The target is a DUF4258 domain-containing protein from Chloroflexota.

Target sequence: MDIASILDLFKRAVRGRQLKISLHALEEALVEHITRPEIETAMLNAQLLEDYPDWWLGPSCLLYGQTEAGRDLHIVAFYSGLPVTIITVYEPYPPKWVTPTLRGGYRQ

Starting binder: NSKKLDELIYHQAPLVYAEDQVEEFEGDEELEYLFEEMRSLVNEMDRLVDEGDDDNDEEFEFLRRRALRYFRAIMRAYQRRKRAQ

Predicted complex (target, then binder):
């Protein structure tokens, strides 16, 4: 799928209540105090940072979006179709992410 | 696409995939046991990533391999249940 189609799929999932948040993603969101509305808002304005169309368990990607309050969220999700499933969600921070769009050195 | 994806941010993806399989057979004690064991390993991997300790690579890889063994056991157990339907 091209970028616009992938982003449209996620917007459709949010608007159609076809966004499944995995147990793991819910637990991570709880730890970081990320709410479902914040996730949904970030997905509606997201850009595609990384696309993994050939991942061995199905197509997945990394999305970057902002909450209404300007909070930066990274959302990792499967996108085979509807419903889409969120694998994990977190707020990007150094050193792993120098900016929300620039990966830092993992061990350097 | 990246062959390194399995090693970094997405070590949780097999667990999330398996969640759907286990949910299909809600109440199945073997599937729930295998899933809980895998989940515990993935949670430990998350802690290692959050700590950022350079000395953790061998432990992380050990946990990843064990988690994938449970994943494969879940998939085999799931396939047996699907065949029985």
């Amino acid at each position: 799928m091209d970028i616009a189609s992938i982003l449209d799929l996620f917007k459709r999932a949010v608007r159609g209540r076809q966004l499944k948040i995995s147990l793991h993603a819910l637990e991570e969101a709880l730890v970081e105090h990320i709410t479902r509305p914040e996730i949904e808002t970030a997905m509606l304005n997201a850009q595609l940072l990384e696309d993994y169309p050939d991942w061995w368990l199905g197509p997945s990607c990394l999305l970057y979006g902002q909450t209404e309050a300007g909070r930066d969220l990274h959302i990792v999700a499967f996108y085979s179709g509807l419903p889409v499933t969120i694998i994990t969600v977190y707020e990007p921070y150094p050193p792993k992410w120098v900016t929300p769009t620039l990966r830092g050195g993992y061990r350097q | 696409n990246s062959k390194k994806l399995d090693e970094l941010i997405y070590h949780q993806a097999p667990l999330v995939y398996a969640e759907d399989q286990v949910e299909e057979f809600e109440g199945d004690e073997e599937l729930e046991y295998l899933f809980e064991e895998m989940r515990s390993l993935v949670n430990e991997m998350d802690r290692l990533v959050d700590e950022g300790d350079d000395d953790n690579d061998e432990e992380f890889e050990f946990l990843r391999r064990r988690a994938l063994r449970y994943f494969r056991a879940i998939m085999r157990a799931y396939q047996r249940r699907k065949r029985a339907q």

Every structure and outcome here comes from computation, and none has been measured in the laboratory.

## Design 1: V16S, E19M, D57E

The binder is altered by V16S, E19M and D57E, and its predicted grip on the target loosens greatly. In the starting design, the current lead, Val16 on helix 1 rests against the target's Ser22, Phe78 and Ile87, while Glu19 hydrogen-bonds to the target's Leu23 backbone. Serine is a polar replacement in a largely greasy spot, and methionine is a poor hydrogen-bond partner. On helix 3, D57E lengthens an acid paired with the target's Arg107. The variant has no reliable pose, so these explanations are inferences.

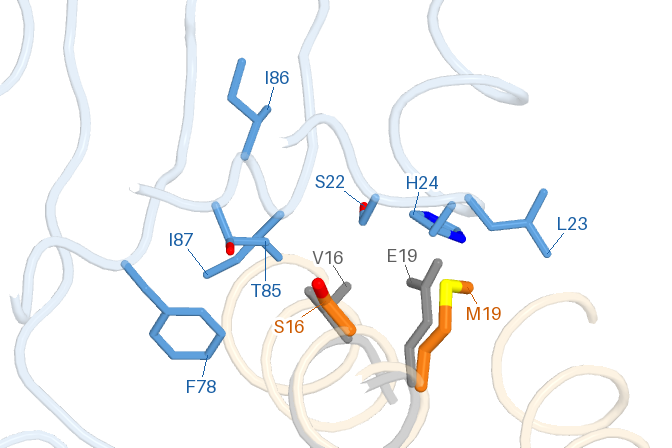
V16S and E19M laid onto the earlier pose, with old side chains gray, new ones orange and target residues, including Ser22, Leu23 and Phe78, blue. Here and below, any dashes link polar atoms that lie close in one sampled model; the text follows the consensus of the predictions, so the two can differ.

## Design 2: A13L, Y17W, L68Y

With A13L, Y17W and L68Y, predicted binding suffers badly. The lead's Ala13 nestles among the target's Trp55, Phe78 and Ile87, Tyr17 lies against Leu57 and Phe78, and Leu68 meets Trp56. All three replacements are larger and may crowd this hydrophobic surface, though no dependable placement emerges to show it.

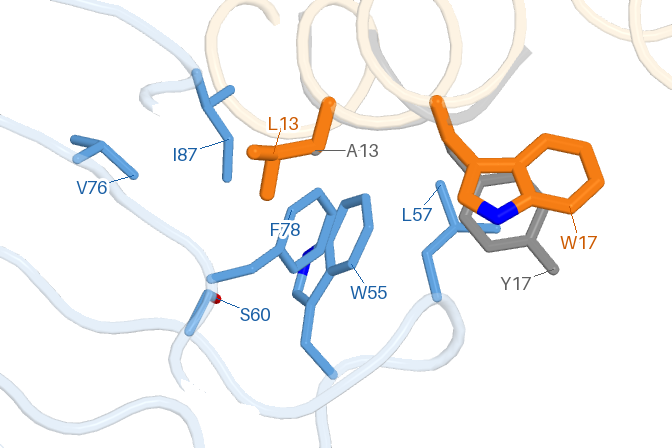
A13L and Y17W near the target's Trp55, Leu57, Phe78 and Ile87.

## Design 3: Q12L, R39Q, D53E

As a result of Q12L, R39Q and D53E, expected affinity drops sharply. The lead's Gln12 leans on the target's His24, and Asp53 sits in a loop without lasting contact. Arg39, on helix 2, lies against the target's Leu23 and forms a salt bridge with Glu27. Neutral glutamine cannot keep that charge pair, a plausible cost, but the docking is too uncertain to tell.

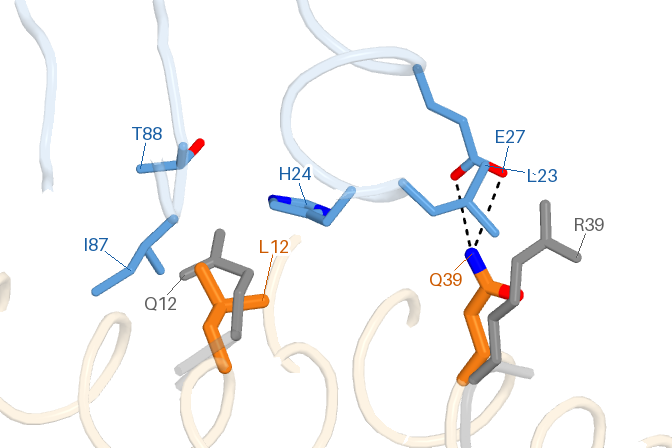
Q12L and R39Q near the target's Leu23, His24 and Glu27.

## Design 4: L8Y, I9W, E23Y

The modelled effect of L8Y, I9W and E23Y on binding is strongly negative. In the lead, Leu8 has no regular partner, Ile9 touches the target's Arg103, and Glu23 pairs with the target's Lys20. Three added rings bring bulk to helix 1 and remove that salt bridge. Either could explain why the binder finds no settled position.

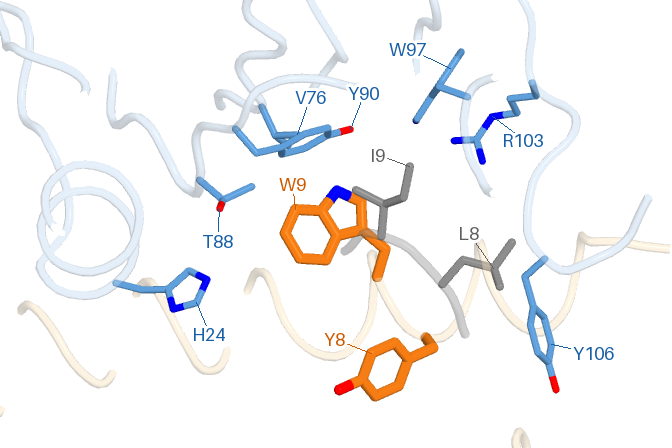
I9W and L8Y near the target's Val76, Trp97 and Arg103.

## Design 5: Q12R, Y17F, E19R

Q12R, Y17F and E19R greatly weaken the binder's predicted hold. Arginine puts a positive charge beside the target's His24, and phenylalanine drops the hydroxyl of the binder's Tyr17. E19R may matter more, since a backbone NH can donate a hydrogen bond to glutamate but not to arginine's side chain. No trustworthy complex is available to check this.

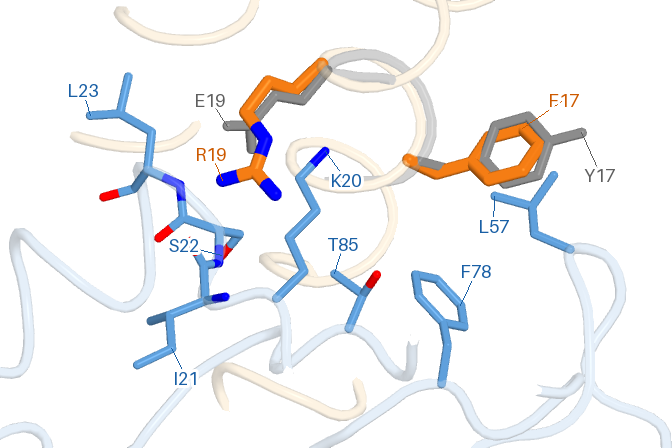
E19R and Y17F laid onto the earlier pose, near the target's Ser22, Leu23, Leu57 and Phe78.

## Design 6: N1I, E19K, L68M

When N1I, E19K and L68M are combined, computed binding is much poorer, and the pose is again uncertain. The lead's Asn1 makes no sustained contact, and methionine keeps position 68 hydrophobic beside the target's Trp56. Lysine reverses the charge of the binder's Glu19, adding to the suspicion that the target's Leu23 backbone needs an acceptor.

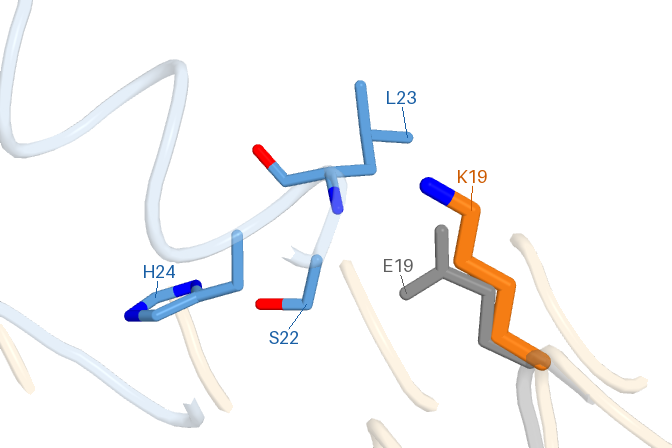
E19K laid onto the earlier pose, beside the target's Ser22, Leu23 and His24.

## Design 7: I9R, D46E, E61R

Following I9R, D46E and E61R, predicted affinity falls steeply. Arginine at binder position 9 could repel the target's Arg103, and lengthening Asp46 on helix 2 could disturb its hydrogen bond to the target's His24. The lead's Glu61 has no stable partner on the target. With no credible pose, these possibilities stay open.

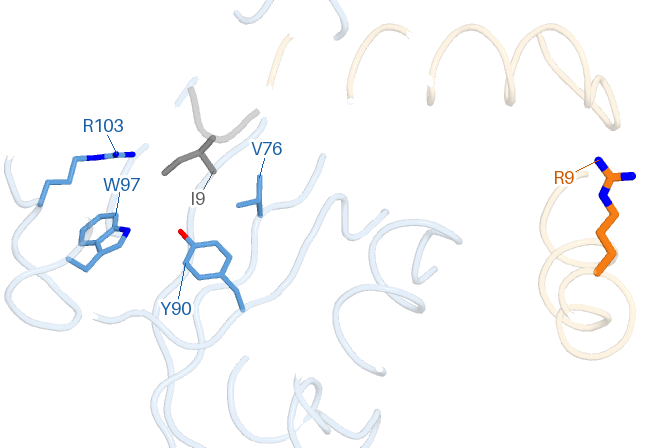
I9R laid onto the earlier pose, near the target's Val76, Trp97 and Arg103.

## Design 8: N1S, P14M, M75Q

The predicted effect of N1S, P14M and M75Q on binding is strongly positive. Binder positions 1 and 75 make no lasting contact before or after. Pro14 touches the target's Trp55 and Leu57, whereas Met14 keeps only Leu57. Proline lacks the backbone NH that a helix uses, so methionine may let helix 1 sit better, although its effect is not isolated.

The binder shifts. Its Tyr10 gains the target's Trp55 and Leu57, and its Leu5 gains Lys96. The binder-to-target contacts Tyr17–Phe78, Asp57–Arg107 and Phe71–Leu57 disappear. This design becomes the current lead, carrying all three substitutions forward.

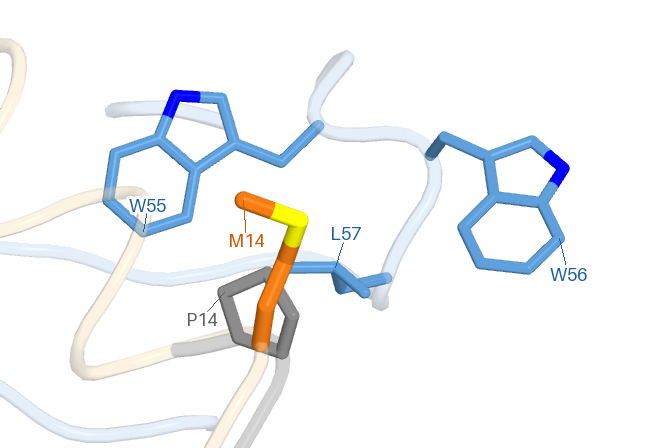
P14M beside the target's Trp55, Trp56 and Leu57.

## Design 9: S2G, Y17R, N43R

The lead is altered by S2G, Y17R and N43R, and its modelled grip loosens. Gly2, like Ser2, only grazes the target. Arg17 keeps the target's Leu57, hydrogen-bonds to its backbone and trades Trp56 for Phe78. Arg43 replaces a faint touch on the target's His24 with a salt bridge to Glu27. These gains do not explain the decline, though the binder's Val49 does lose a backbone hydrogen bond to the target's Lys96.

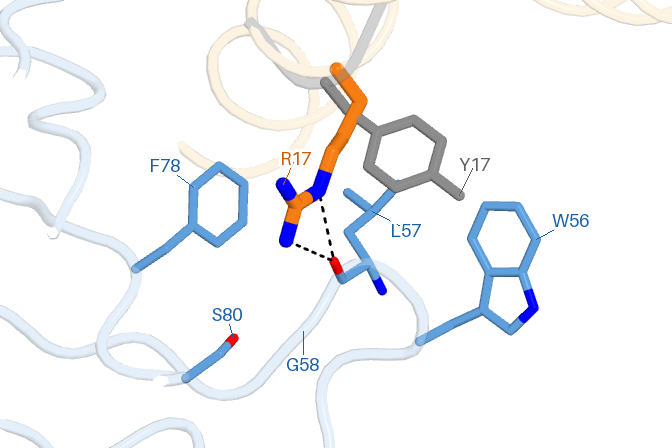
Y17R near the target's Trp56, Leu57 and Phe78.

## Design 10: S2W, I9Y, F71V

Under S2W, I9Y and F71V, expected binding deteriorates severely, leaving no convincing pose. Tryptophan adds bulk near the target's Arg103. The lead's Ile9 now rests on the target's Val76, where tyrosine may be too large, and valine may be too short to reach the target's Trp56 as Phe71 does from helix 3.

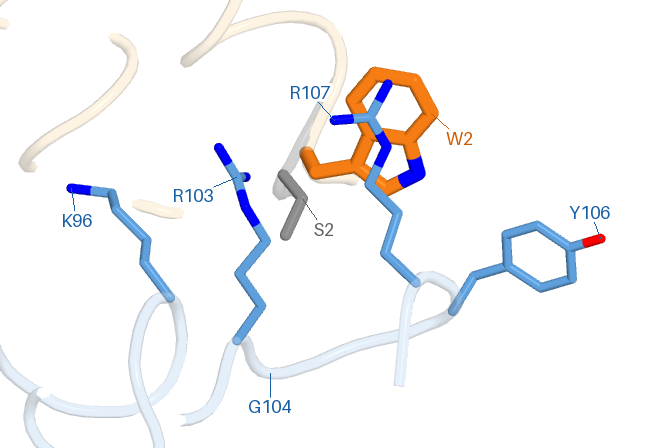
S2W laid onto the earlier pose, near the target's Arg103, Gly104 and Arg107.

## Design 11: L5V, Y17M, R39K

As a result of L5V, Y17M and R39K, computed affinity decreases greatly. The shorter Val5 keeps the target's Lys96 but loses Trp97, and Met17 keeps Leu57 but loses Trp56. Lys39 preserves the salt bridge to the target's Glu27. The binder-to-target contacts Val16–Phe78, Glu23–Lys20 and Val49–Lys96 also go, suggesting that small losses add up across the interface.

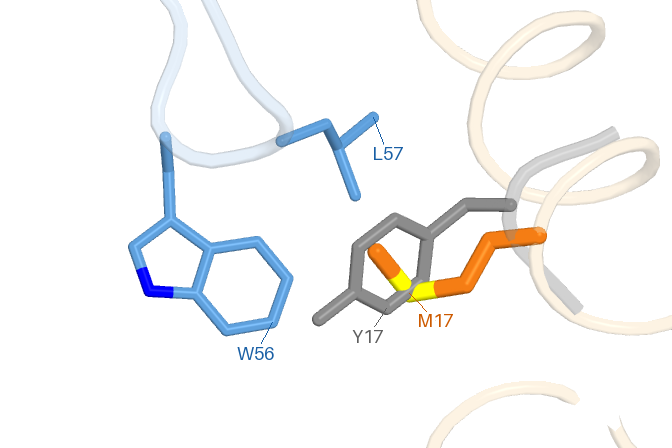
Y17M beside the target's Trp56 and Leu57.

## Design 12: S2W, E19S, N43S

The effect of S2W, E19S and N43S on predicted binding is negative. Trp2 reaches the target's Tyr106, but neither new serine stays in touch with the target. Ser19 appears too short to replace Glu19, which in the lead lies on the target's Ser22 and Leu23 and hydrogen-bonds to the backbones of Leu23 and His24. The binder's Glu23 also loses its salt bridge to Lys20, and Val49 its hydrogen bond to Lys96.

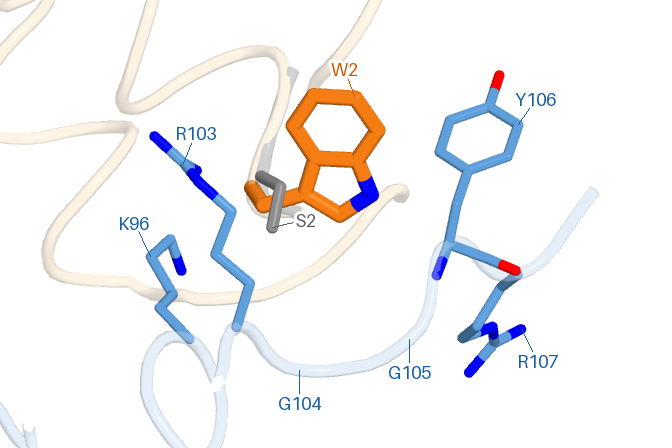
S2W near the target's Arg103, Tyr106 and Arg107.

## Design 13: V16A, N43S, R64K

V16A, N43S and R64K leave the predicted grip far weaker. The binder moves, and Ala16 meets the target's His24 instead of Ser22, Phe78 and Ile87. Ser43 gives up a marginal contact with His24, and binder position 64 remains unengaged. The binder's Tyr17 also parts from the target's Trp56. The displacement may be the cost, but it cannot be traced to one substitution.

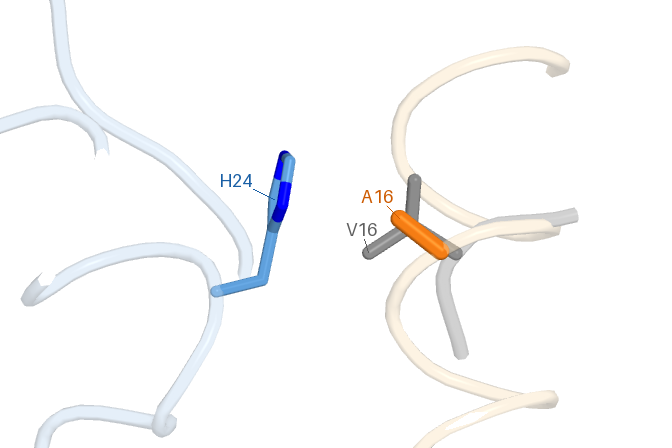
V16A beside the target's His24, with the old binder laid onto the new pose.

## Design 14: Q12N, Y17F, E19I

With Q12N, Y17F and E19I, modelled binding suffers heavily, and no clear docking results. Asparagine may fall short of the hydrogen bond that the lead's Gln12 makes to the target's His24. Phenylalanine retains a ring for the target's Trp56 and Leu57, but isoleucine cannot make the hydrogen bonds of the binder's Glu19.

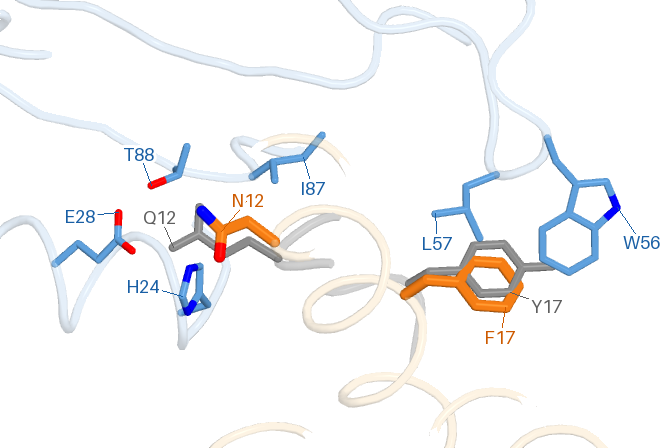
Q12N and Y17F near the target's His24, Trp56 and Leu57.

## Design 15: I9Y, V16W, D46H

After I9Y, V16W and D46H, expected affinity is much lower. Histidine removes the binder's Asp46 charge from near the target's Glu28, which might ease repulsion. However, tyrosine and tryptophan put large rings where compact side chains meet the target's Val76, Phe78 and Ile87. Crowding is plausible, though the pose is too doubtful to confirm it.

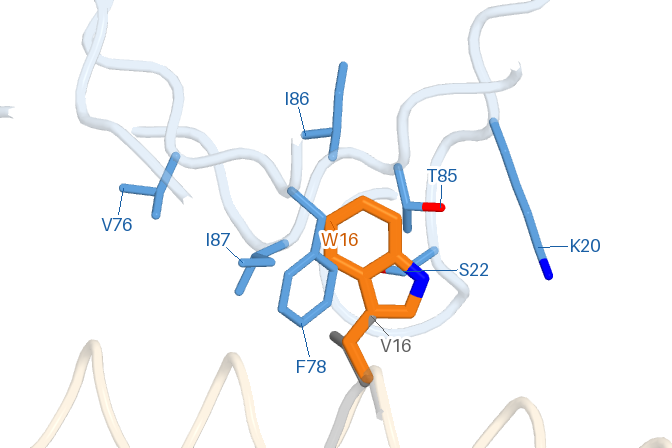
V16W laid onto the earlier pose, among the target's Ser22, Phe78, Thr85 and Ile87.

## Design 16: I9L, Q12L, V16A

The computed effect of I9L, Q12L and V16A on binding is positive. Leu9 stays on the target's Val76. Leu12 forgoes the hydrogen bond to His24 but lies against both that residue and the target's Thr88, while Ala16 only brushes the patch that valine filled. New binder-to-target contacts are Ser2–Arg103 and Asp46–His24, both hydrogen bonds, and Arg39–Leu23. Leu5–Lys96, Tyr10–Leu57 and Tyr17–Trp56 are lost.

Q12L and V16A each appeared earlier in a much poorer design, so their value seems to depend on the accompanying residues. Perhaps a smaller position 16 lets Leu12 settle in. This design becomes the current lead.

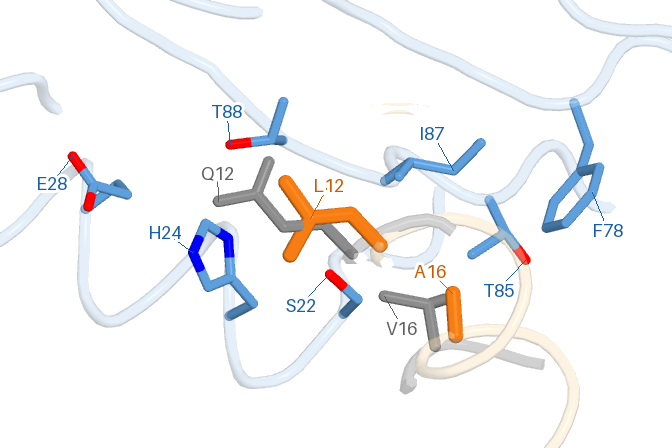
V16A and Q12L near the target's His24, Phe78, Ile87 and Thr88.

## What the predictions favor

Design 16 is the best overall, with a confidently modelled interface and far better predicted binding than the start. It carries N1S, I9L, Q12L, P14M, V16A and M75Q.

Final binder: SSKKLDELLYHLAMLAYAEDQVEEFEGDEELEYLFEEMRSLVNEMDRLVDEGDDDNDEEFEFLRRRALRYFRAIQRAYQRRKRAQ

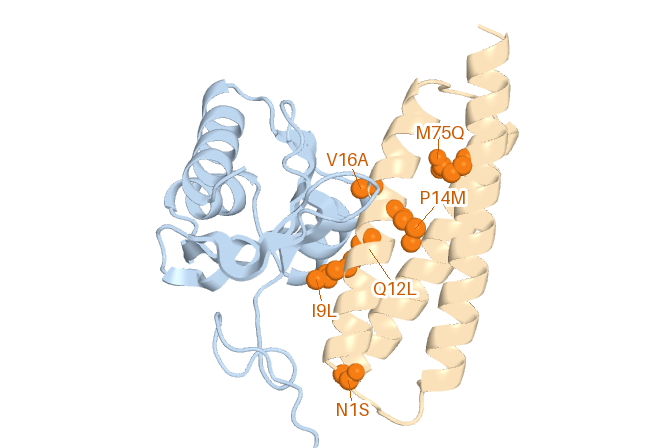
The final complex, with the target pale blue, the binder pale orange and side chains that differ from the start as orange spheres.

The predictions favor a hydrophobic face on helix 1 with carefully sized side chains. That means leucine at binder position 9 for the target's Val76, leucine at 12 for His24 and Thr88, and alanine at 13 and 16 near Phe78 and Ile87. The binder's Tyr10 covers the target's Trp55, while Met14 and Tyr17 cover Leu57.

Around this face, the favored polar residues are Glu19 for the target's Leu23 backbone, Asp20 and Glu23 for Lys20, Arg39 for Glu27, Asp46 for His24, Asp50 for Lys96, and Ser2 and Asp6 for Arg103.

The predictions discourage rings or arginine at binder position 9, added bulk at 13 or 16, replacing Tyr17 or Glu19, and possibly proline at 14. Because substitutions always came in groups, these preferences are inferred from patterns, and no single change is proven responsible.